# Mutating a minibinder against a Lokiarchaeota Roadblock/LAMTOR2 domain protein

The target was a Roadblock/LAMTOR2 domain-containing protein from Candidatus Lokiarchaeota archaeon.

Target sequence: MSKAEIEPKLAGIMSEIAEVEGIVAFDPKGDVISGQTIGGDDVQKIAKTASDLLPRLTLLGSSIQKGSPREVTIGLTKGYAIIVFGTKYSIMCFVGEDAKTQLGLLSRQIKEIAN

Starting binder sequence: NSFDILYRALKRFFLRFQPGISETWADALAKSYVRAVKEGNYNVLLRALDALKNLVDAEEVQKLIDEVKSMVSKGASPSAIADEIIEFLKAVLS

The predicted pose of the binder on its target:
């Protein structure tokens, strides 16, 4: 899926789902394909940091005999992050504290774009 | 109608001042700012306004932030806060 196809879908999620504060798609090397945050965050640094989690999550999945990571949800003191590891690229989204009930919807929509 | 005016001003602002931003992202970002004002998500709004310091004169942005904080503490309506941001954007875009 090209940047031209993915960007409108990411922008739709950011603009239409309450409390989404940022969304970034990145390739397996951690390089940003497209992304934006409301707070002016460094999307390249976010993507690289999120990408760097993959080796550790892979080791964990192997250690418990459950295979490769598909998704991680991170509870944080001021919000939540979801990372979906797709076959061609990955997508990370983050939200504020009040968006806990929307995590399931976000995960589903992000998976549709990533896969 | 203040929210519609704010949306249009923000979209013009991002297209003019944020290097390389696509029309698609400028639209989404403008909508996100408007939503933060409209729904009273002031923590999100103030983070968003602080990011404007990367695009235009940081001292002028700080004046806007201080005024918005004062307005919030006094119980100003979302439309009044939108009008204050609109005035800032018009000055910058002029």
């Amino acid at each position: 899926m090209s940047k031209a196809e993915i960007e409108p879908k990411l922008a739709g999620i950011m603009s239409e789902i309450a409390e989404v504060e940022g969304i970034v798609a990145f390739d397996p090397k951690g390089d940003v394909i497209s992304g934006q945050t409301i707070g002016g965050d460094d999307v390249q640094k976010i993507a690289k940091t999120a990408s760097d989690l993959l080796p550790r999550l892979t080791l964990l999945g192997s250690s418990i005999q459950k295979g490769s990571p598909r998704e991680v949800t991170i509870g944080l003191t001021k919000g939540y992050a979801i990372i979906v590891f797709g076959t061609k690229y990955s997508i990370m989204c983050f939200v504020g504290e009040d968006a806990k009930t929307q995590l399931g919807l976000l995960s589903r929509q992000i998976k549709e774009i990533a896969n | 109608n203040s929210f519609d005016i704010l949306y249009r001003a923000l979209k013009r602002f991002f297209l003019r001042f944020q290097p390389g931003i696509s029309e698609t992202w400028a639209d989404a970002l403008a909508k996100s700012y408007v939503r933060a004002v409209k729904e009273g998500n002031y923590n999100v709004l103030l983070r968003a306004l602080d990011a404007l310091k990367n695009l235009v004169d940081a001292e002028e942005v700080q004046k806007l932030i201080d005024e918005v904080k004062s307005m919030v503490s006094k119980g100003a309506s979302p439309s009044a806060i939108a009008d204050e941001i609109i005035e800032f954007l018009k000055a910058v875009l002029s």

Nothing was measured experimentally: all structures and binding effects are computational predictions.

## Trial 1: Ile21Ala

Introduced into the starting binder, Ile21Ala was predicted to be neutral for binding. This loop residue only grazed target Gln36, whether as isoleucine or alanine, so shortening it apparently cost little. Elsewhere, binder Gln18 gained contacts with the target while binder Leu29 lost its packing against Gln36. The starting design remained the parent, the best design so far.

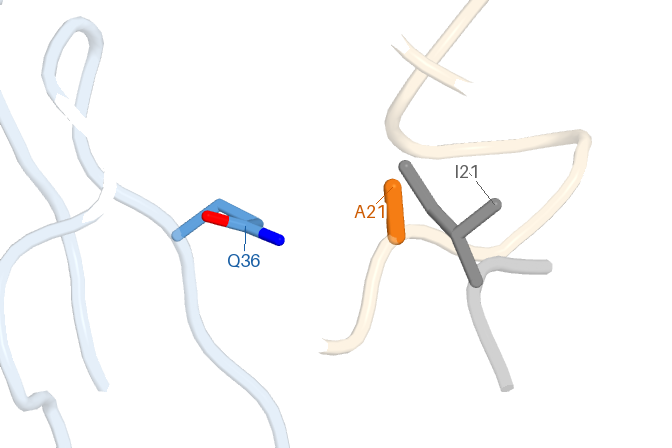
Ile21Ala beside target Gln36, with the old side chain in gray, the new one in orange and target residues in blue. These views use one predicted model apiece and draw its polar contacts as dashes; some don't hold up in repeat predictions, and the text doesn't count them.

## Trial 2: Leu29Tyr

For Leu29Tyr, the computed verdict was a loss. In binder helix 2, leucine had packed against target Gln36 and Ile38. Tyrosine kept both, reached Met14 and hydrogen-bonded to the backbone of Ile38 and Gly39. The added contacts did not explain the result, although a rigid ring with a polar tip may have suited this site less well than leucine, which was retained.

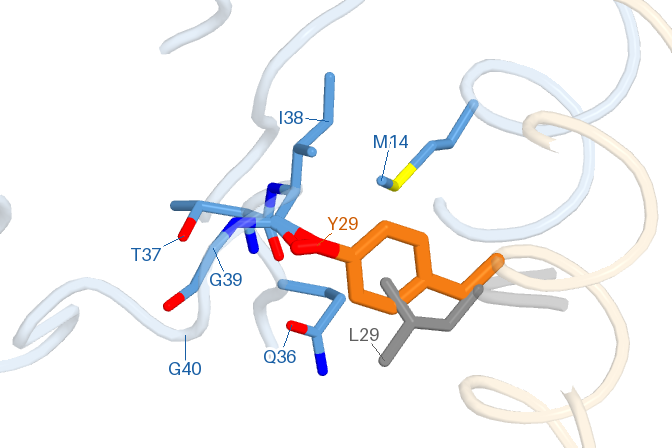
Leu29Tyr with target Met14 and the segment from Gln36 to Gly40.

## Trial 3: Ala28Leu

Once Ala28Leu was introduced, the design became a weaker binder in the model. The alanine, in helix 2, had rested on Ala11 of a target helix, whereas leucine lay against Met14 and Ser15. Binder Trp25, Lys31 and Arg35 each lost a contact, suggesting that the larger side chain disturbed the fit between the helices. The mutation was discarded.

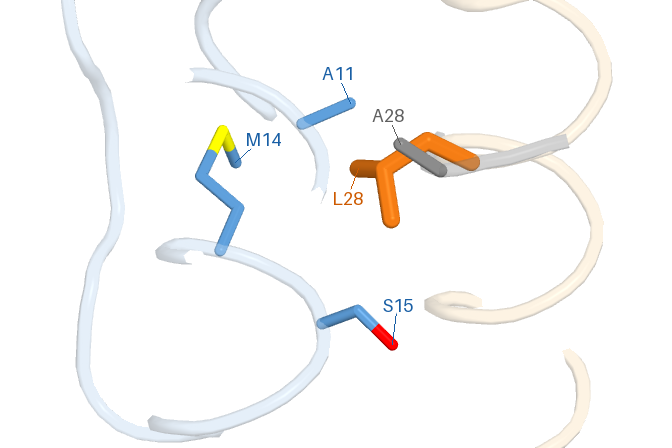
Ala28Leu with target Ala11, Met14 and Ser15.

## Trial 4: Ala28Asn

The predicted effect of Ala28Asn was unfavorable for binding. Asparagine preserved the packing on target Ala11 and added hydrogen bonds to its backbone and to Ser15. As with leucine, however, binder Trp25 lost target Ile23 and binder Lys31 lost Ser15. The new bonds probably could not offset the extra bulk, and alanine stayed.

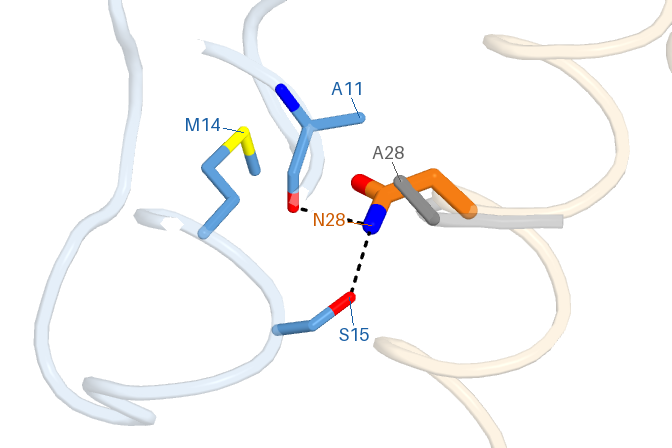
Ala28Asn with target Ala11, Met14 and Ser15.

## Trial 5: Trp25Ser

Relative to the parent, Trp25Ser made the predicted interaction far weaker. From helix 2, tryptophan had packed against target Glu7, Leu10, Ala11, Met14, Ile23, Gly35 and Gln36, and had hydrogen-bonded to Glu7 and Ser34. With serine, the binder could not be placed reliably on the target. A small polar residue presumably left this pocket between helix and strand unfilled, and the mutation was rejected.

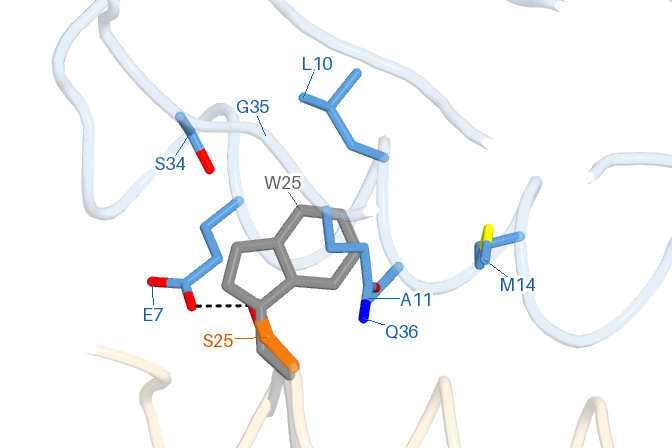
Trp25Ser with target Glu7, Leu10, Ala11, Met14 and Ser34 to Gln36.

## Trial 6: Trp25Phe

With Trp25Phe, predicted affinity went up. Phenylalanine gave up both of tryptophan's hydrogen bonds and the contact with target Ile23, but kept the remaining packing. Taken with the serine result, this suggested that the pocket needed a hydrophobic ring more than a hydrogen-bond donor. Binder Gln18 and Val44 also gained contacts, while Leu29 and Lys31 lost some. This variant became the parent.

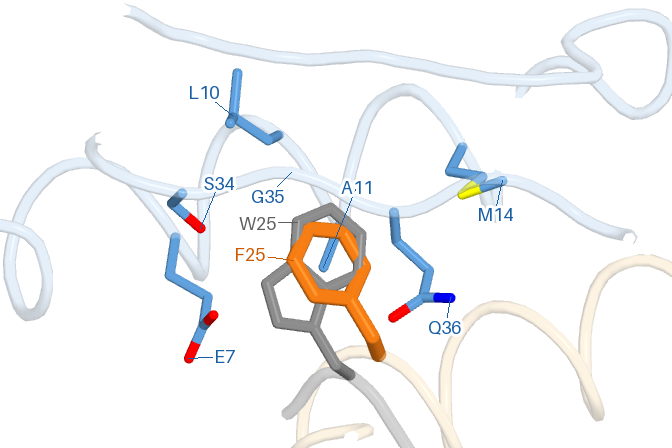
Trp25Phe with target Glu7, Leu10, Ala11, Met14 and Ser34 to Gln36.

## Trial 7: Asn43Pro

In this binder, Asn43Pro was a neutral change for modelled binding. Both residues, early in helix 3, made only marginal contact with target Asp98. Proline is often accommodated in the first turn of a helix, which may explain the tolerance. The parent was unchanged.

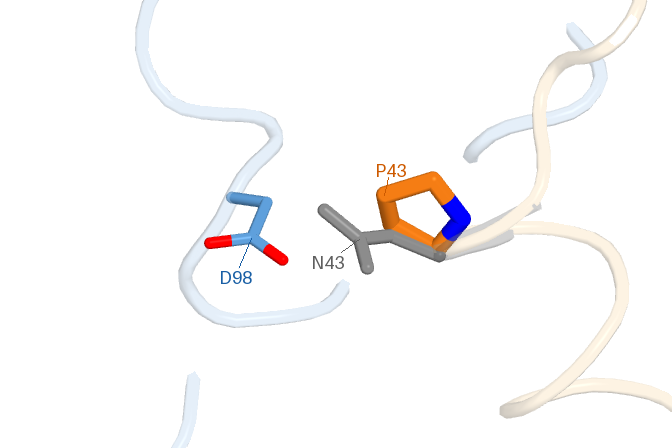
Asn43Pro near target Asp98.

## Trial 8: Ala51Arg

Ala51Arg was judged a loss for predicted binding. Alanine in helix 3 had packed against target Ile38. Arginine kept that contact, reached Glu21 and Phe94, and formed salt bridges with Glu21 and Asp41, but binder Asn54 lost its hydrogen bond to the backbone of target Gly39. That loss, together with the cost of desolvating and ordering a long charged side chain, may have outweighed the salt bridges. Alanine was kept.

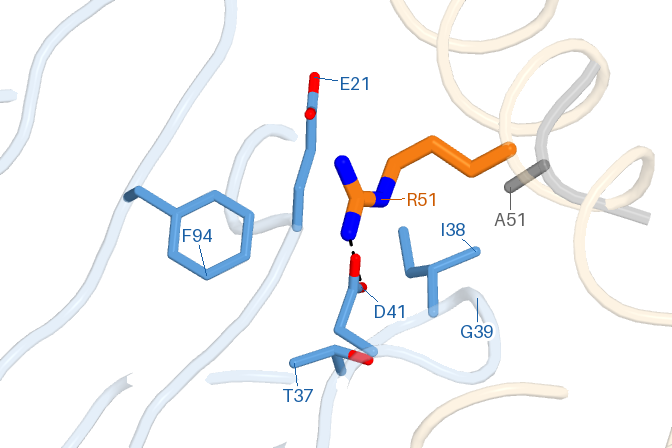
Ala51Arg with target Glu21, Thr37 to Gly39, Asp41 and Phe94.

## Trial 9: Ser32Ile

With Ser32Ile in place, the design was predicted to bind neither more tightly nor more weakly. Serine in helix 2 had merely brushed target Met14, Ser15 and Ala18, whereas isoleucine packed against Met14. Binder Leu29 and Lys31 recovered contacts, but binder Gln18 lost its hydrogen bond to the backbone of target Thr37. These changes may have cancelled out, and the mutation was not adopted.

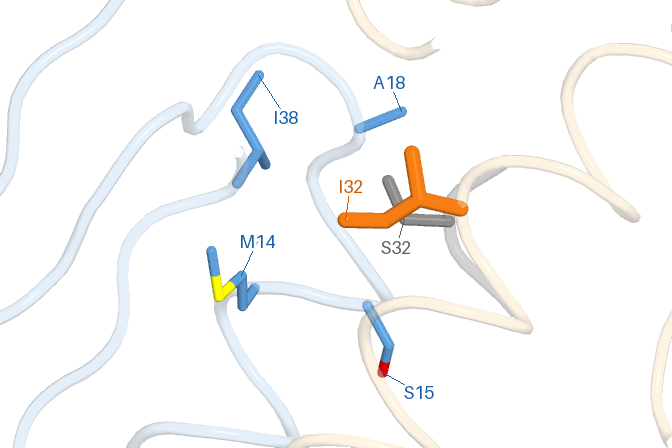
Ser32Ile with target Met14, Ser15, Ala18 and Ile38.

## Trial 10: Leu55Phe

The computed effect of Leu55Phe was favorable for binding. Leucine in helix 3 had scarcely reached target Gly39, but phenylalanine packed against both Gly39 and Gly40. Glycines leave the backbone exposed, so this loop plausibly offered a good surface for a flat ring. Binder Lys31 also regained contact with target Ser15. Phe55 joined Phe25 in the parent.

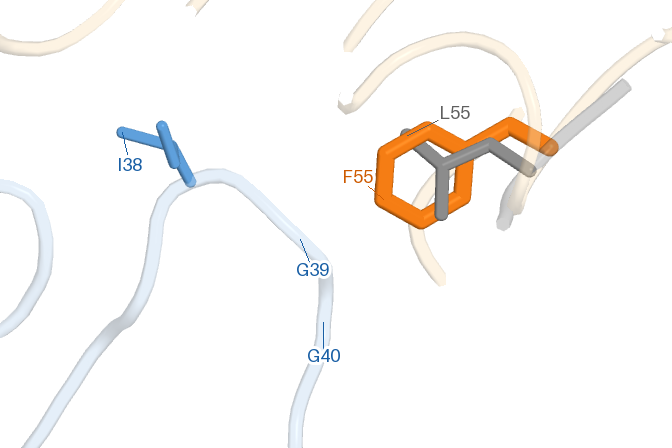
Leu55Phe with target Ile38, Gly39 and Gly40.

## Trial 11: Ala48Lys

Compared with the parent, Ala48Lys strengthened the modelled interaction. The alanine in helix 3 had been only just within reach of target Ile38. Lysine extended to the loop residue Ala18, packing against it and hydrogen-bonding to its backbone, so both its aliphatic stem and its amino group appeared useful. Binder Gln18 and Leu29 gained contacts with target Gln36, and binder Ala28 with target Met14. Lys48 was carried forward.

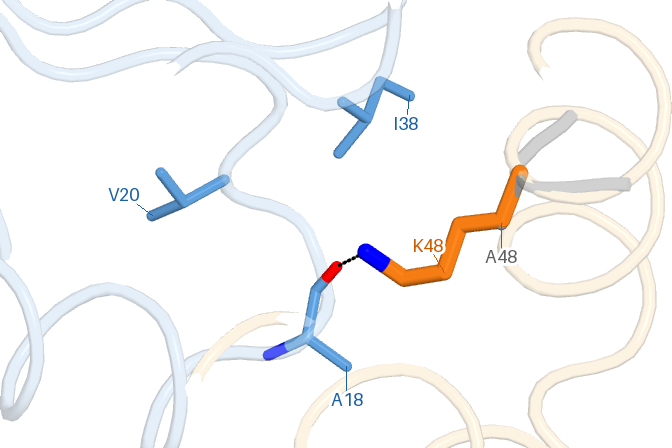
Ala48Lys with target Ala18, Val20 and Ile38.

## Trial 12: Leu29Tyr

When Leu29Tyr was made in the new parent, predicted affinity fell sharply. Leucine now packed against target Met14, Gln36 and Ile38. Tyrosine kept these contacts, added Thr37 and hydrogen-bonded to the backbone of Thr37 and Ile38. Binder Phe25 gained contact with Met14 as Ala28 lost it. The contacts again gave no clear explanation, but the setback in both backgrounds suggested a poor fit for tyrosine, and leucine remained.

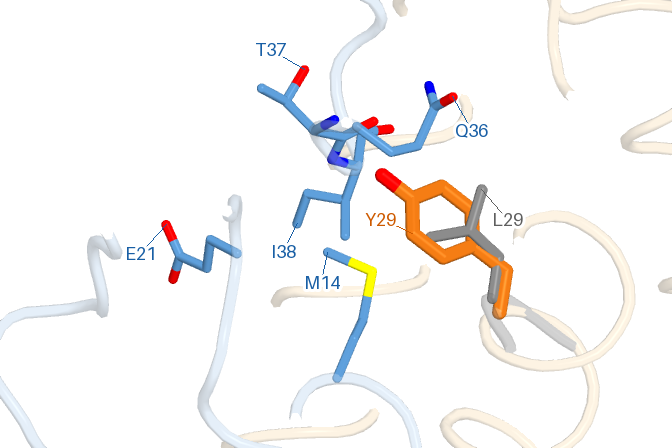
Leu29Tyr with target Met14, Glu21 and Gln36 to Ile38.

## Trial 13: Ala28Leu

Introduced into the current parent, Ala28Leu was a setback for predicted binding. Leucine retained alanine's contacts with target Ala11 and Met14 and added Ser15. Its neighbors paid for this: binder Phe25 lost target Leu10, Leu29 lost Met14, and Lys31 lost Ser15. Crowding between the helices was again the likely cause, and the parent stood.

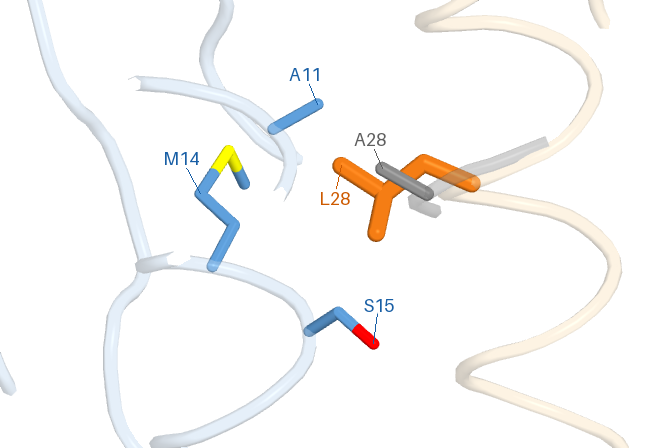
Ala28Leu in the later parent, with target Ala11, Met14 and Ser15.

## Trial 14: Asn54Thr

For Asn54Thr, the computed verdict was neutral. Asparagine in helix 3 had hydrogen-bonded to the backbone of target Gly39, and threonine bonded to that of Gly40 instead. Either polar side chain seemed able to engage this loop. Asparagine was retained.

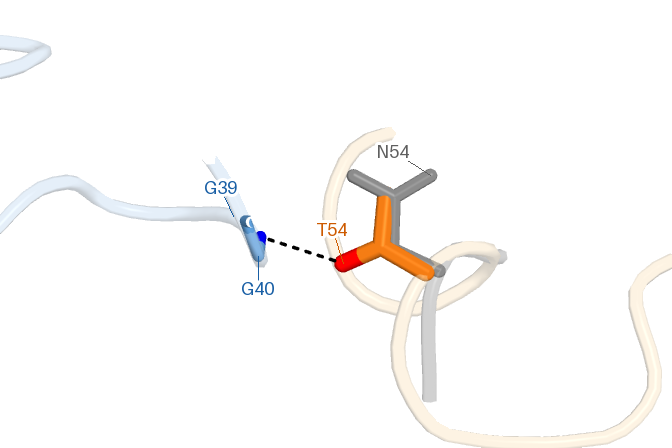
Asn54Thr with target Gly39 and Gly40.

## Trial 15: Ala28Asp

Once Ala28Asp was introduced, the design was predicted to be a much weaker binder. Aspartate packed against target Ala11 and Ser15 and hydrogen-bonded to Ser15, but lost alanine's contact with Met14. Although binder Thr24 and Phe25 gained contacts, Leu29 lost target Met14 and Gln36, and Lys31 lost Ser15. Partly burying a negative charge probably compounded the crowding inferred for leucine and asparagine. The mutation was dropped.

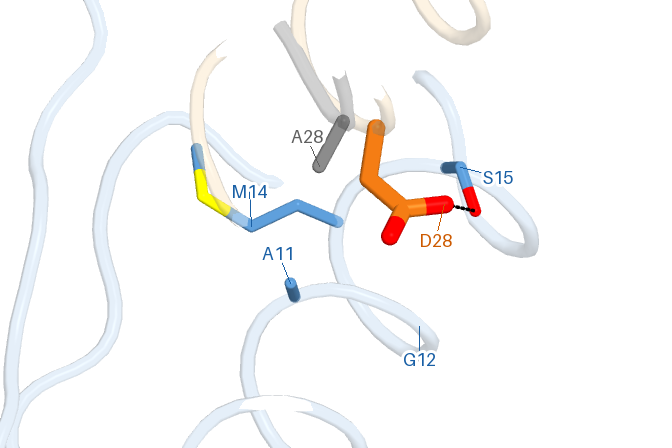
Ala28Asp with target Ala11, Gly12, Met14 and Ser15.

## Trial 16: Gln18Thr

The modelled effect of Gln18Thr was neutral for binding. This loop glutamine had hydrogen-bonded to target Gln36, which the shorter threonine hardly reached. Meanwhile, binder Phe25 gained packing on target Met14, and binder Asn43 a hydrogen bond to target Asp98. The glutamine's bond was apparently dispensable or compensated, and the parent was kept.

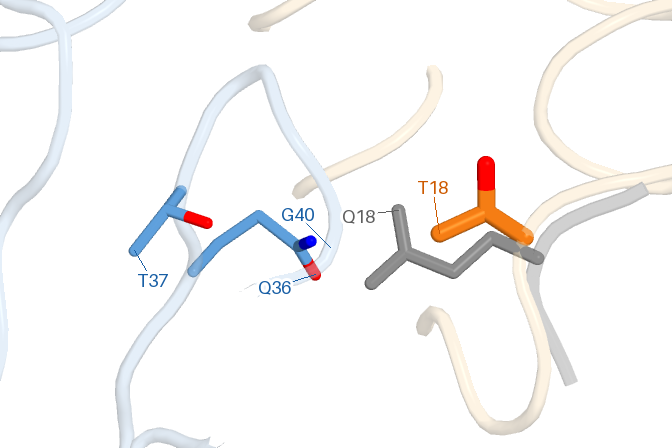
Gln18Thr with target Gln36, Thr37 and Gly40.

## The resulting design

The best design was Trp25Phe/Ala48Lys/Leu55Phe. It was predicted to bind far better than the starting design, with a confidently modelled interface.

Final binder sequence: NSFDILYRALKRFFLRFQPGISETFADALAKSYVRAVKEGNYNVLLRKLDALKNFVDAEEVQKLIDEVKSMVSKGASPSAIADEIIEFLKAVLS

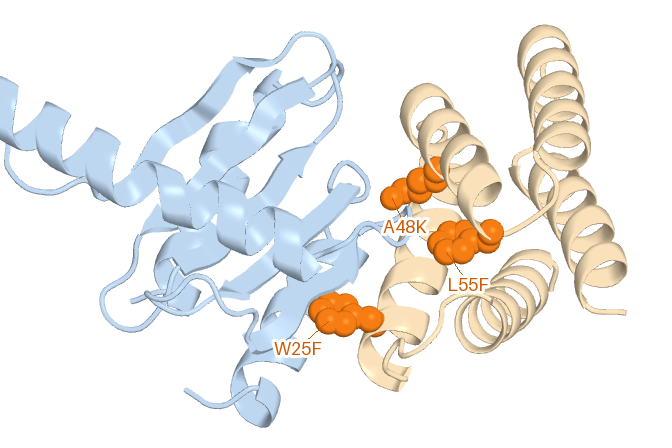
The final complex, with the target in pale blue, the binder in pale orange and the side chains that differ from the start as orange spheres.

## What the predictions favor for this target

The predictions favored a hydrophobic core on binder helix 2. Position 25 called for an aromatic ring among target Glu7, Leu10, Ala11, Gly35 and Gln36, with phenylalanine preferred to tryptophan. Position 28 did best as a small alanine against target Ala11 and Met14, and position 29 as leucine against Met14, Gln36 and Ile38.

On helix 3, they favored lysine at 48 to reach the backbone of target Ala18, alanine at 51 against Ile38, and phenylalanine at 55 over Gly39 and Gly40. Asparagine and threonine served about equally at 54. Binder Ser22, Arg35, Asn41 and Arg47 supplied polar contacts to target Glu7, the Ser15 and Glu16 backbone, Glu19 and Glu21, respectively, but their importance was untested. Binder positions 18, 21, 32 and 43 tolerated the substitutions tried.

The models argued against serine at 25, larger or charged residues at 28, tyrosine at 29 and arginine at 51. Several of these added hydrogen bonds or salt bridges yet lowered predicted affinity, so a side chain's fit with its neighbors appeared to matter more than the extra contacts it made.